Researcher: The target is the curli assembly protein CsgC from Alcanivorax nanhaiticus: MPAISDTPHCTLHILQDATDSLHRYQLALECKETGGHIRYELQVTRKGKSGTSQAGQSGTTMIDSDHLLLGNVKINLQAADTVLVTGMVRDADEQIIAEAFQEFSVQ

The starting design is an 89-residue minibinder: SREALEAGVRFMLNFVLYAVAEAEPGTSYAMSVKFESREAAREGFEQLRERVARAAEHASERVRRRVREDLEIELDADRGLVVVRVHAR

Predicted complex (target, then binder):
């Protein structure tokens, strides 16, 4: 459900790379305005042959660049696993300033 | 099944080892895995604790400290869950 009342000042992208079975997820935050403290959350939900699991990372930092790399979640995946990745960034007032959602399938 | 138990434990172990080795100070990691039953979760919890302890014996002092001080492993037997958290300092 979209947040219509907000005026987002940032765009969030989910980055993924893989070496063999090891998959890494990160967030890339692009903001036109710098400064201020943020809290970010990166959540990875895996569904696979062995069941469902969730892995995540959170942290705080300052927007000191118009391109900011956030998070670093590494998980081992198997063929046929599917992964739902969500990212969320909030400012000091707990307002959501960016969010992203993406599904990945393991080949 | 035995295979599902082993897969769940291995998945959590690898996550923990990456987190304690690579965490930036001030960040938090969490993972949960649902096992097939409360008995499987209890066994998975015990195996995970043992394997983490064994891996830490061969790790750097920094990683050993993080396993000792920053890592929490919890069992929620009623929900069949094992939960790990790392609060990096």
């Amino acid at each position: 459900m979209p947040a219509i009342s907000d005026t987002p000042h940032c765009t969030l992208h989910i980055l993924q790379d893989a070496t063999d079975s090891l998959h890494r997820y990160q967030l890339a935050l692009e903001c036109k305005e710098t400064g201020g403290h943020i809290r970010y959350e990166l959540q990875v939900t895996r569904k696979g042959k062995s069941g469902t699991s969730q892995a995540g990372q959170s942290g705080t930092t300052m927007i000191d660049s118009d391109h900011l790399l956030l998070g670093n979640v590494k998980i081992n995946l198997q063929a046929a696993d599917t992964v739902l990745v969500t990212g969320m960034v909030r400012d000091a007032d707990e307002q959501i300033i960016a969010e992203a959602f993406q599904e990945f399938s393991v080949q | 099944s035995r295979e599902a138990l082993e897969a769940g434990v291995r998945f959590m172990l690898n996550f923990v080892l990456y987190a304690v080795a690579e965490a930036e100070p001030g960040t938090s990691y969490a993972m949960s895995v649902k096992f097939e039953s409360r008995e499987a979760a209890r066994e998975g919890f015990e195996q995970l604790r043992e394997r983490v302890a064994r891996a830490a014996e061969h790790a750097s002092e920094r990683v050993r400290r993080r396993v000792r001080e920053d890592l929490e492993i919890e069992l929620d037997a009623d929900r069949g869950l094992v939960v790990v958290r790392v609060h990096a300092r």

Where do they meet?

Modeller: The binder's first strand pairs with the target strand running from S53 to S58. Its first helix lies alongside, reaching target L22, R46, A55, K74 and I75. Every structure and outcome here is computed, with no assay behind it. Each step is compared with the incumbent, the best design so far.

Researcher: How does A to V at position 7 rank against the incumbent?

Modeller: Level with it in predicted binding. This helix alanine only grazes the target's loop residue S50, and valine rests against it. Binder F11 trades target S53 and I75 for Q78, while binder M31 loses target Q54. The reshuffling brings no net benefit, so alanine stays.

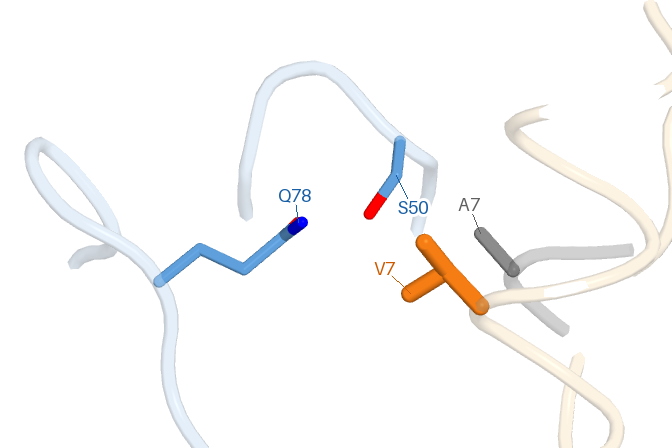
A to V at position 7 near target S50 and Q78, with the old side chain gray, the new one orange and target residues blue. In every panel, a dashed line is a polar contact in that particular model; a bond that most other predictions lack is treated as absent in the text.

Researcher: Does Y to F at position 29 sacrifice binding strength?

Modeller: No, predicted strength is preserved. On the binder's strand, tyrosine lies against target Q57 and hydrogen bonds to it. Phenylalanine keeps only the ring contact, which suggests the hydroxyl adds little. The incumbent stands.

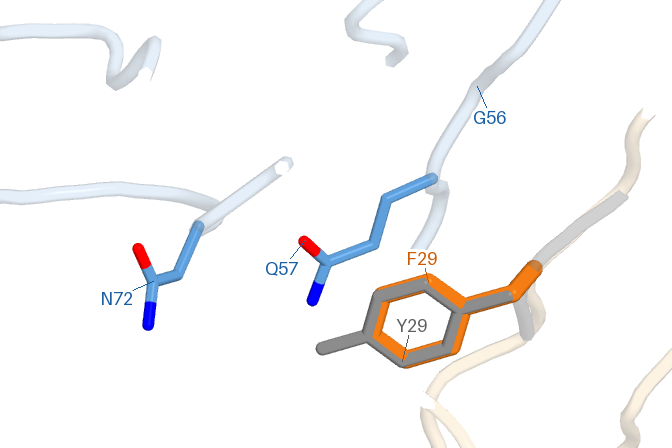
Y to F at position 29, with target G56, Q57 and N72.

Researcher: Would A to S at position 30, with M to R at 31, leave binding unaffected?

Modeller: No, predicted binding drops sharply, and no reliable pose emerges. In the incumbent's strand, A30 pairs its backbone with target G56, and M31 sits against target Q54 and A55. Arginine may put a charge where a nonpolar chain fits, but this pair cannot separate the causes. Neither is kept.

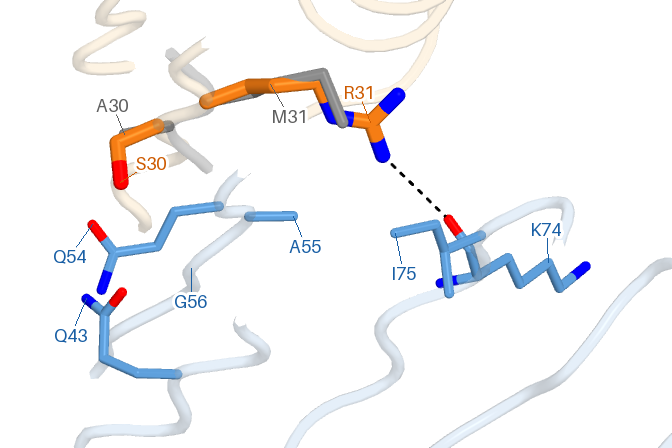
A to S at position 30 and M to R at 31, with target Q43, Q54, A55, G56, K74 and I75.

Researcher: Explain what E to D at position 22 does.

Modeller: It enhances predicted binding. The helix glutamate lies against target K74 and forms a salt bridge with it. Aspartate, one carbon shorter, keeps the bridge and adds a hydrogen bond to target N72. Binder Y18 gains a hydrogen bond to target N76, though binder M31 loses target Q54. The shorter acid may let the helix settle better. This becomes the incumbent.

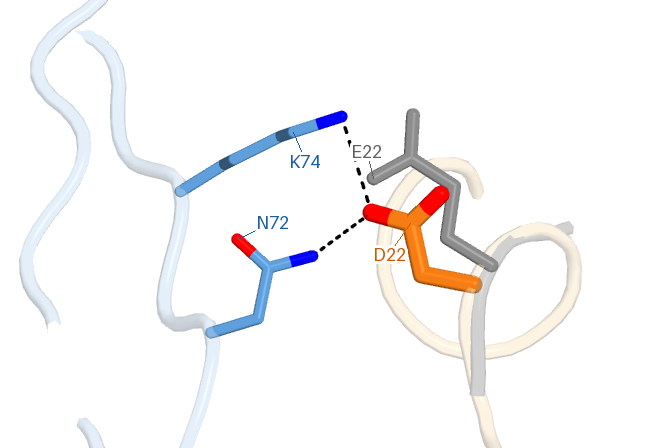
E to D at position 22, with target N72 and K74.

Researcher: Where does F to W at position 15 rank?

Modeller: Below the incumbent in predicted binding. Both rings reach from the helix to target A55, but with tryptophan, binder N14 loses its hydrogen bond to target N76. The larger ring may nudge the helix out of place. Phenylalanine stays.

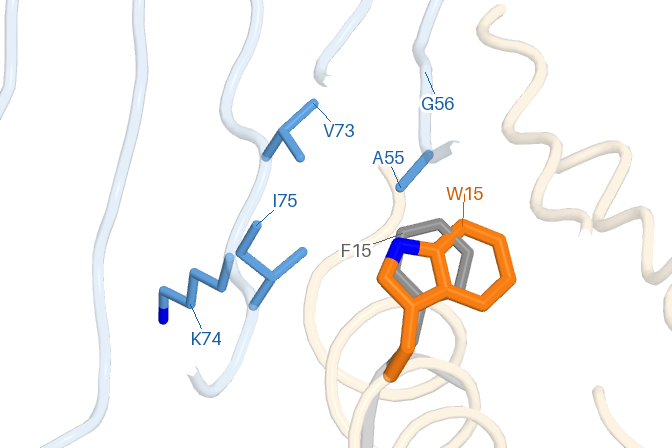
F to W at position 15, with target A55, G56, V73, K74 and I75.

Researcher: Does D to W at position 22 cost binding strength?

Modeller: Yes, a great deal in the prediction, which finds no dependable pose. Aspartate engages target N72 and K74, whereas a bulky, neutral ring cannot form that salt bridge and may crowd the site. Aspartate remains.

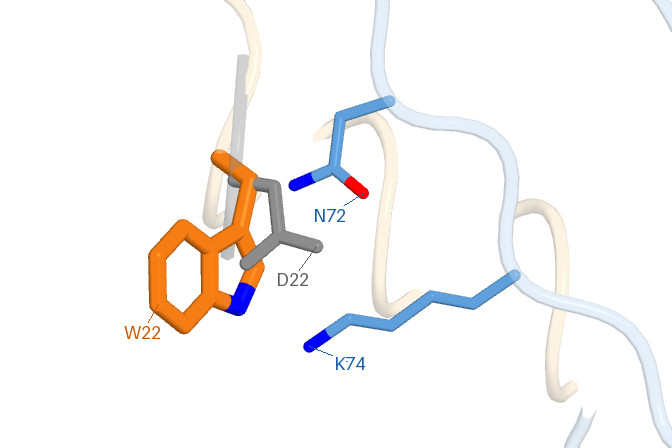
D to W at position 22, with target N72 and K74.

Researcher: Is binding unaffected by F to D at position 15 together with S to H at 28?

Modeller: No, it is predicted to fall steeply. Aspartate leaves target A55, touches I75 and hydrogen bonds to N76, while binder N14 and Y18 lose their bonds to that residue. Binder Y29 gains contact with target A55 but loses its bond to Q57. On the strand, H28 retains the backbone bond to target S58. Losing the ring is a plausible cause, though it isn't isolated. Both are discarded.

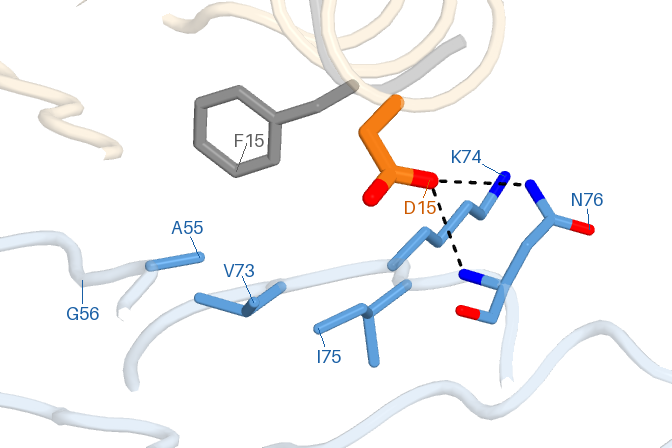
F to D at position 15, with target A55, G56, V73, K74, I75 and N76.

Researcher: What do N to G at position 14 and D to I at 22 do together?

Modeller: They severely impair predicted binding. Neither helix position keeps a stable contact, so the bond from binder N14 to target N76 goes, along with the links from binder D22 to target N72 and K74. Binder Y18 also loses target L22 and its bond to N76. Glycine can loosen a helix and isoleucine has no charge, so either could contribute. The incumbent holds.

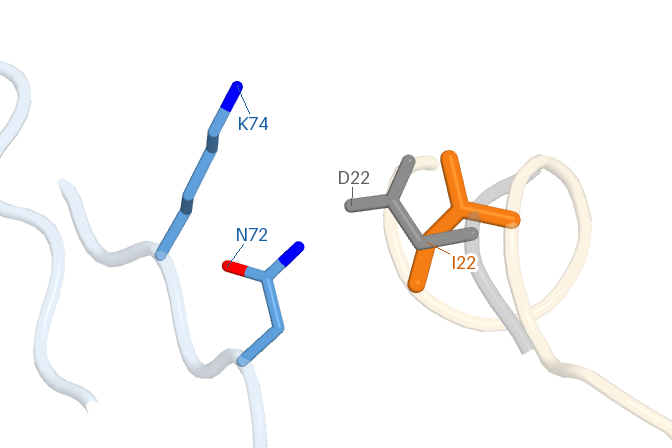
D to I at position 22, with target N72 and K74.

Researcher: How does V to L at position 33 compare?

Modeller: Its predicted binding is level with the incumbent's. Both nonpolar strand residues rest on target S53, so the extra carbon seems to fit without adding anything useful. Valine stays.

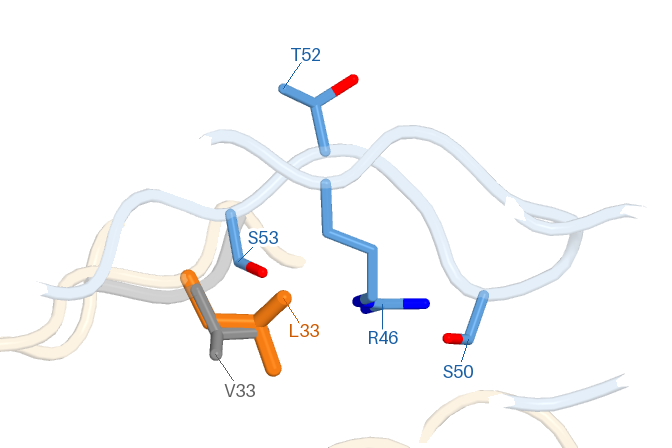
V to L at position 33, with target R46, S50, T52 and S53.

Researcher: Does A to E at position 30 give up any strength?

Modeller: No, predicted strength holds. The bond to target G56 comes from the backbone, which glutamate supplies just as alanine does. That probably explains the tolerance for a longer, charged side chain. With no gain, alanine remains.

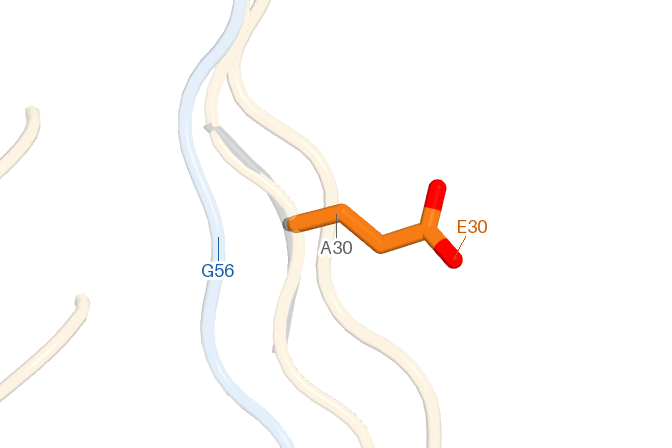
A to E at position 30, with target G56.

Researcher: Is it true that Y to W at position 18 leaves binding unaffected?

Modeller: No, modelled binding drops a long way. The helix tyrosine lies against target L22 and K74 and hydrogen bonds to N76. Tryptophan touches all three plus I75, but loses that bond, and binder N14 loses its own bond to target N76. Broader contact apparently cannot replace this polar arrangement. Tyrosine stays.

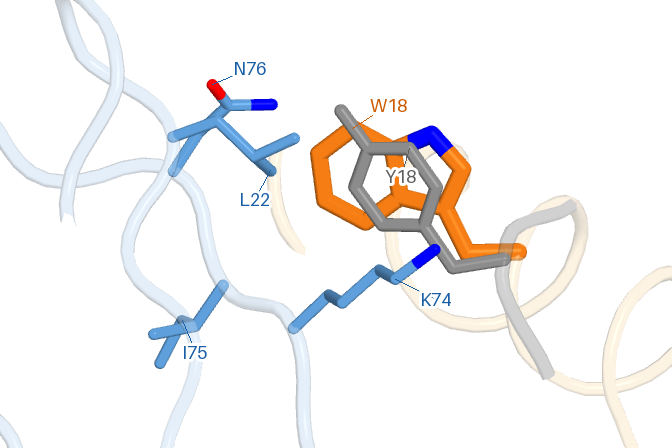
Y to W at position 18, with target L22, K74, I75 and N76.

Researcher: Explain the effect of F to N at position 15.

Modeller: It impairs predicted binding. Asparagine gives up target A55, instead touching N76 and bonding to its backbone, and the binder adopts a different pose. A small polar group seems a poor replacement for the ring's nonpolar surface, so it is not kept.

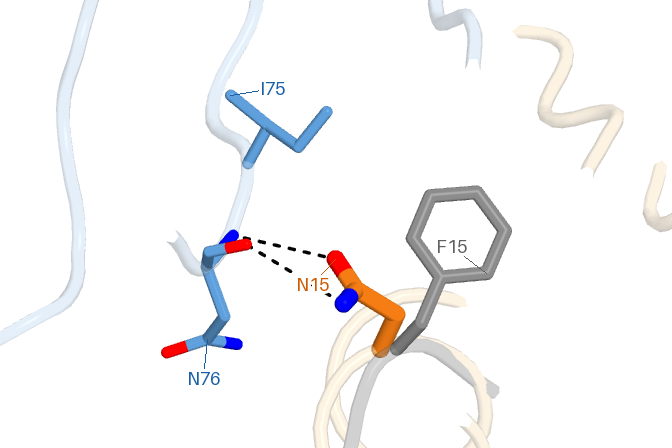
F to N at position 15, with target I75 and N76 and the old binder laid onto the new pose.

Researcher: How does A to E at position 7, with S to I at 32, rank?

Modeller: Above the incumbent in predicted binding. In the incumbent, A7 has no lasting contact, whereas glutamate forms a salt bridge with target R46 and lies against Q78. Isoleucine keeps serine's backbone bond to target Q54, and its branched side chain generally suits strands. The new charge pair is an appealing explanation, but neither substitution is isolated. Both carry forward in the new incumbent.

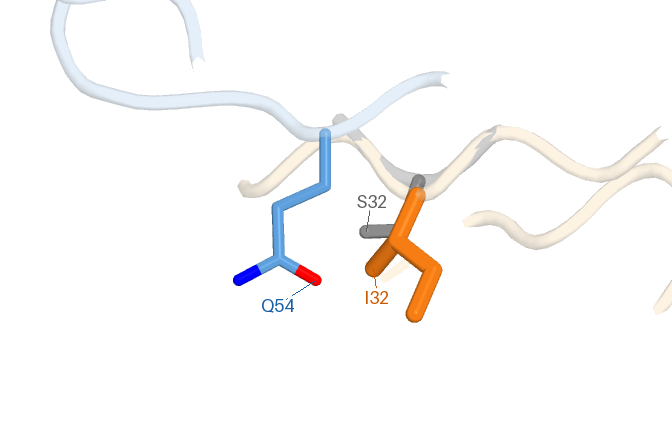
S to I at position 32, with target Q54.

Researcher: Does E to L at position 7 sacrifice strength?

Modeller: Yes, the predicted loss is large. Leucine abandons target R46 and Q78 for S50, and binder F11 loses target I75. This supports a role for the acid, although leucine may also do harm of its own, since valine touches S50 without penalty in the starting design. Glutamate stays.

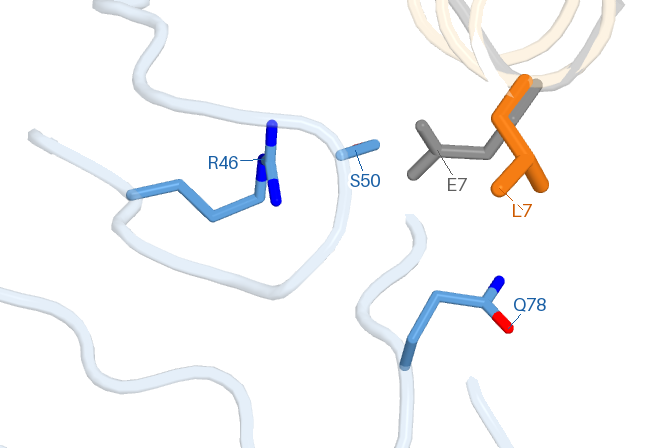
E to L at position 7, with target R46, S50 and Q78.

Researcher: Would M to I at position 31, with K to H at 34, leave binding unchanged?

Modeller: No, it is expected to drop. Isoleucine touches target A55 as methionine does. Further along the strand, lysine only brushes target T52, while histidine pairs with it backbone to backbone. Binder F15 also gains target I75. These contacts don't explain the loss, and the pair is dropped.

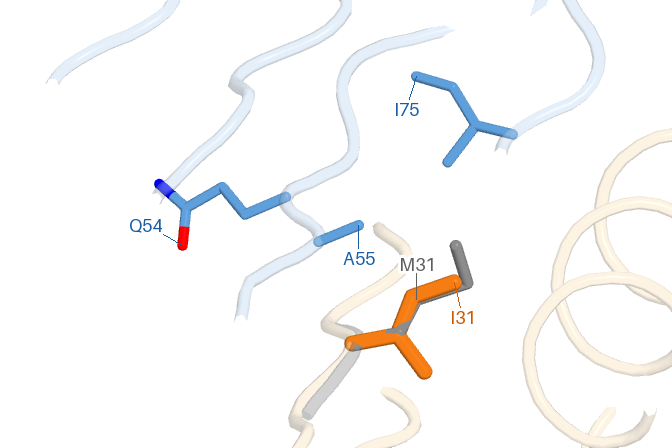
M to I at position 31, with target Q54, A55 and I75.

Researcher: What do F to L at position 15 and M to R at 31 do?

Modeller: They greatly weaken predicted binding, leaving no trustworthy pose. Both original residues cover target A55, one from the helix and one from the strand. Both designs with R31 lose their pose, which makes the charge a suspect, but each carries a second substitution. The incumbent stands.

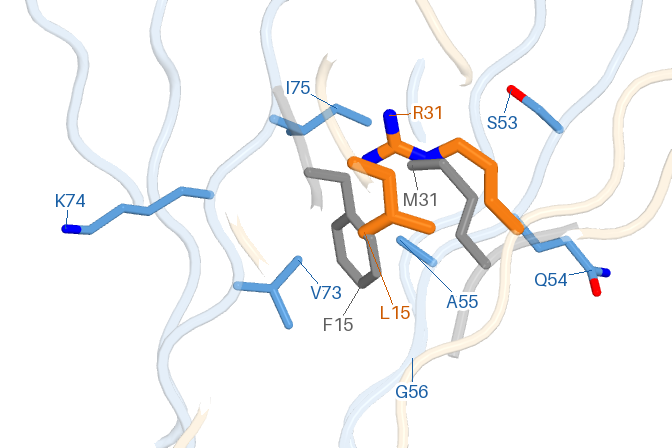
F to L at position 15 and M to R at 31, with target S53, Q54, A55, G56, V73, K74 and I75.

Researcher: Where does M to I at position 31 rank alone?

Modeller: Below the incumbent in predicted binding, so it could account for the loss in its pairing with H34. Contact with target A55 persists, and binder F15 again gains target I75. The contacts show no clear cause, though flexible methionine may fit better than branched isoleucine. Methionine stays.

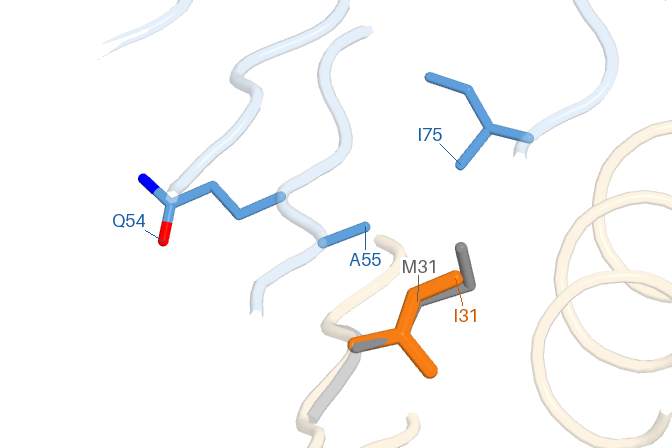
M to I at position 31, with target Q54, A55 and I75.

Researcher: Does K to H at position 34 alone cost strength?

Modeller: No, predicted strength is preserved, which again points to I31 in that pair. Histidine turns lysine's glancing contact into a hydrogen bond with the backbone of target T52, but without evident benefit. Lysine remains.

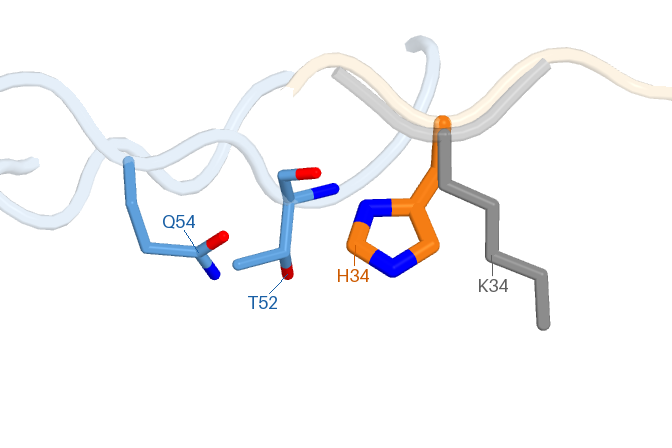
K to H at position 34, with target T52 and Q54.

Researcher: Is binding unaffected by Y to N at position 18 with V to T at 33?

Modeller: No, predicted binding falls heavily. Asparagine keeps only target K74, losing tyrosine's reach to L22 and N76. Threonine replaces valine's packing against target S53 with a hydrogen bond, and binder E7 gains target S50. The missing ring is a likely cause, but threonine's share is unknown. Neither is kept.

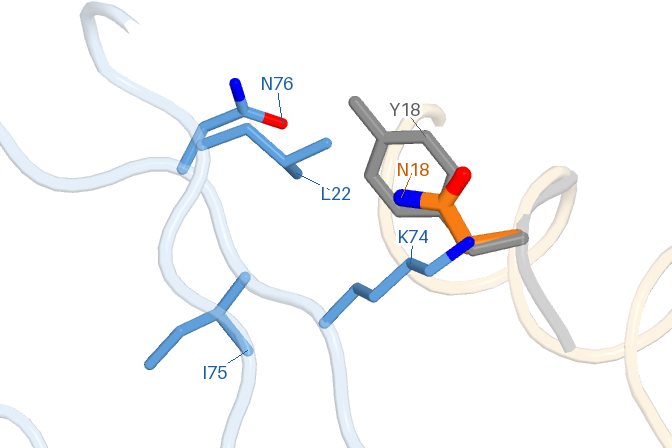
Y to N at position 18, with target L22, K74, I75 and N76.

Researcher: Which design is best overall?

Modeller: The one carrying E7, D22 and I32. It has a confidently modelled interface and ranks far above the start in predicted binding: SREALEEGVRFMLNFVLYAVADAEPGTSYAMIVKFESREAAREGFEQLRERVARAAEHASERVRRRVREDLEIELDADRGLVVVRVHAR

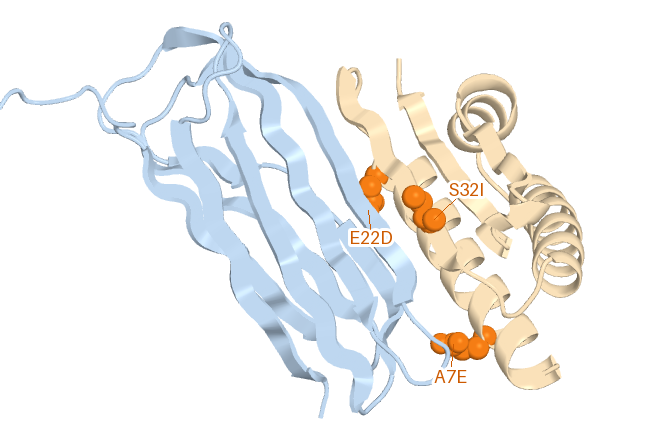
The final complex, target pale blue and binder pale orange, with side chains that differ from the start as orange spheres.

Researcher: What does this target want from a binder?

Modeller: The predictions favor a paired strand beside a helix with an acid near each end, binder E7 for target R46 and the short D22 for target K74. Between them, binder F11 covers target R46, I75 and N76, while binder N14 and Y18 hydrogen bond to target N76. Position 18 appears to need tyrosine's combination of ring and hydroxyl. Over target A55, the preference is for nonpolar side chains of the right shape, binder F15 and M31.

Binder positions 28, 30 and 32 pair through their backbones with target S58, G56 and Q54. The strand tolerates F29, E30, L33 and H34, each taken singly. The predictions argue against replacing the acids with hydrophobic residues, enlarging the rings at 15 or 18, and putting a small polar residue at 15 or isoleucine at 31. Arginine at 31 is also suspect, and added contacts alone are no reason to expect stronger binding.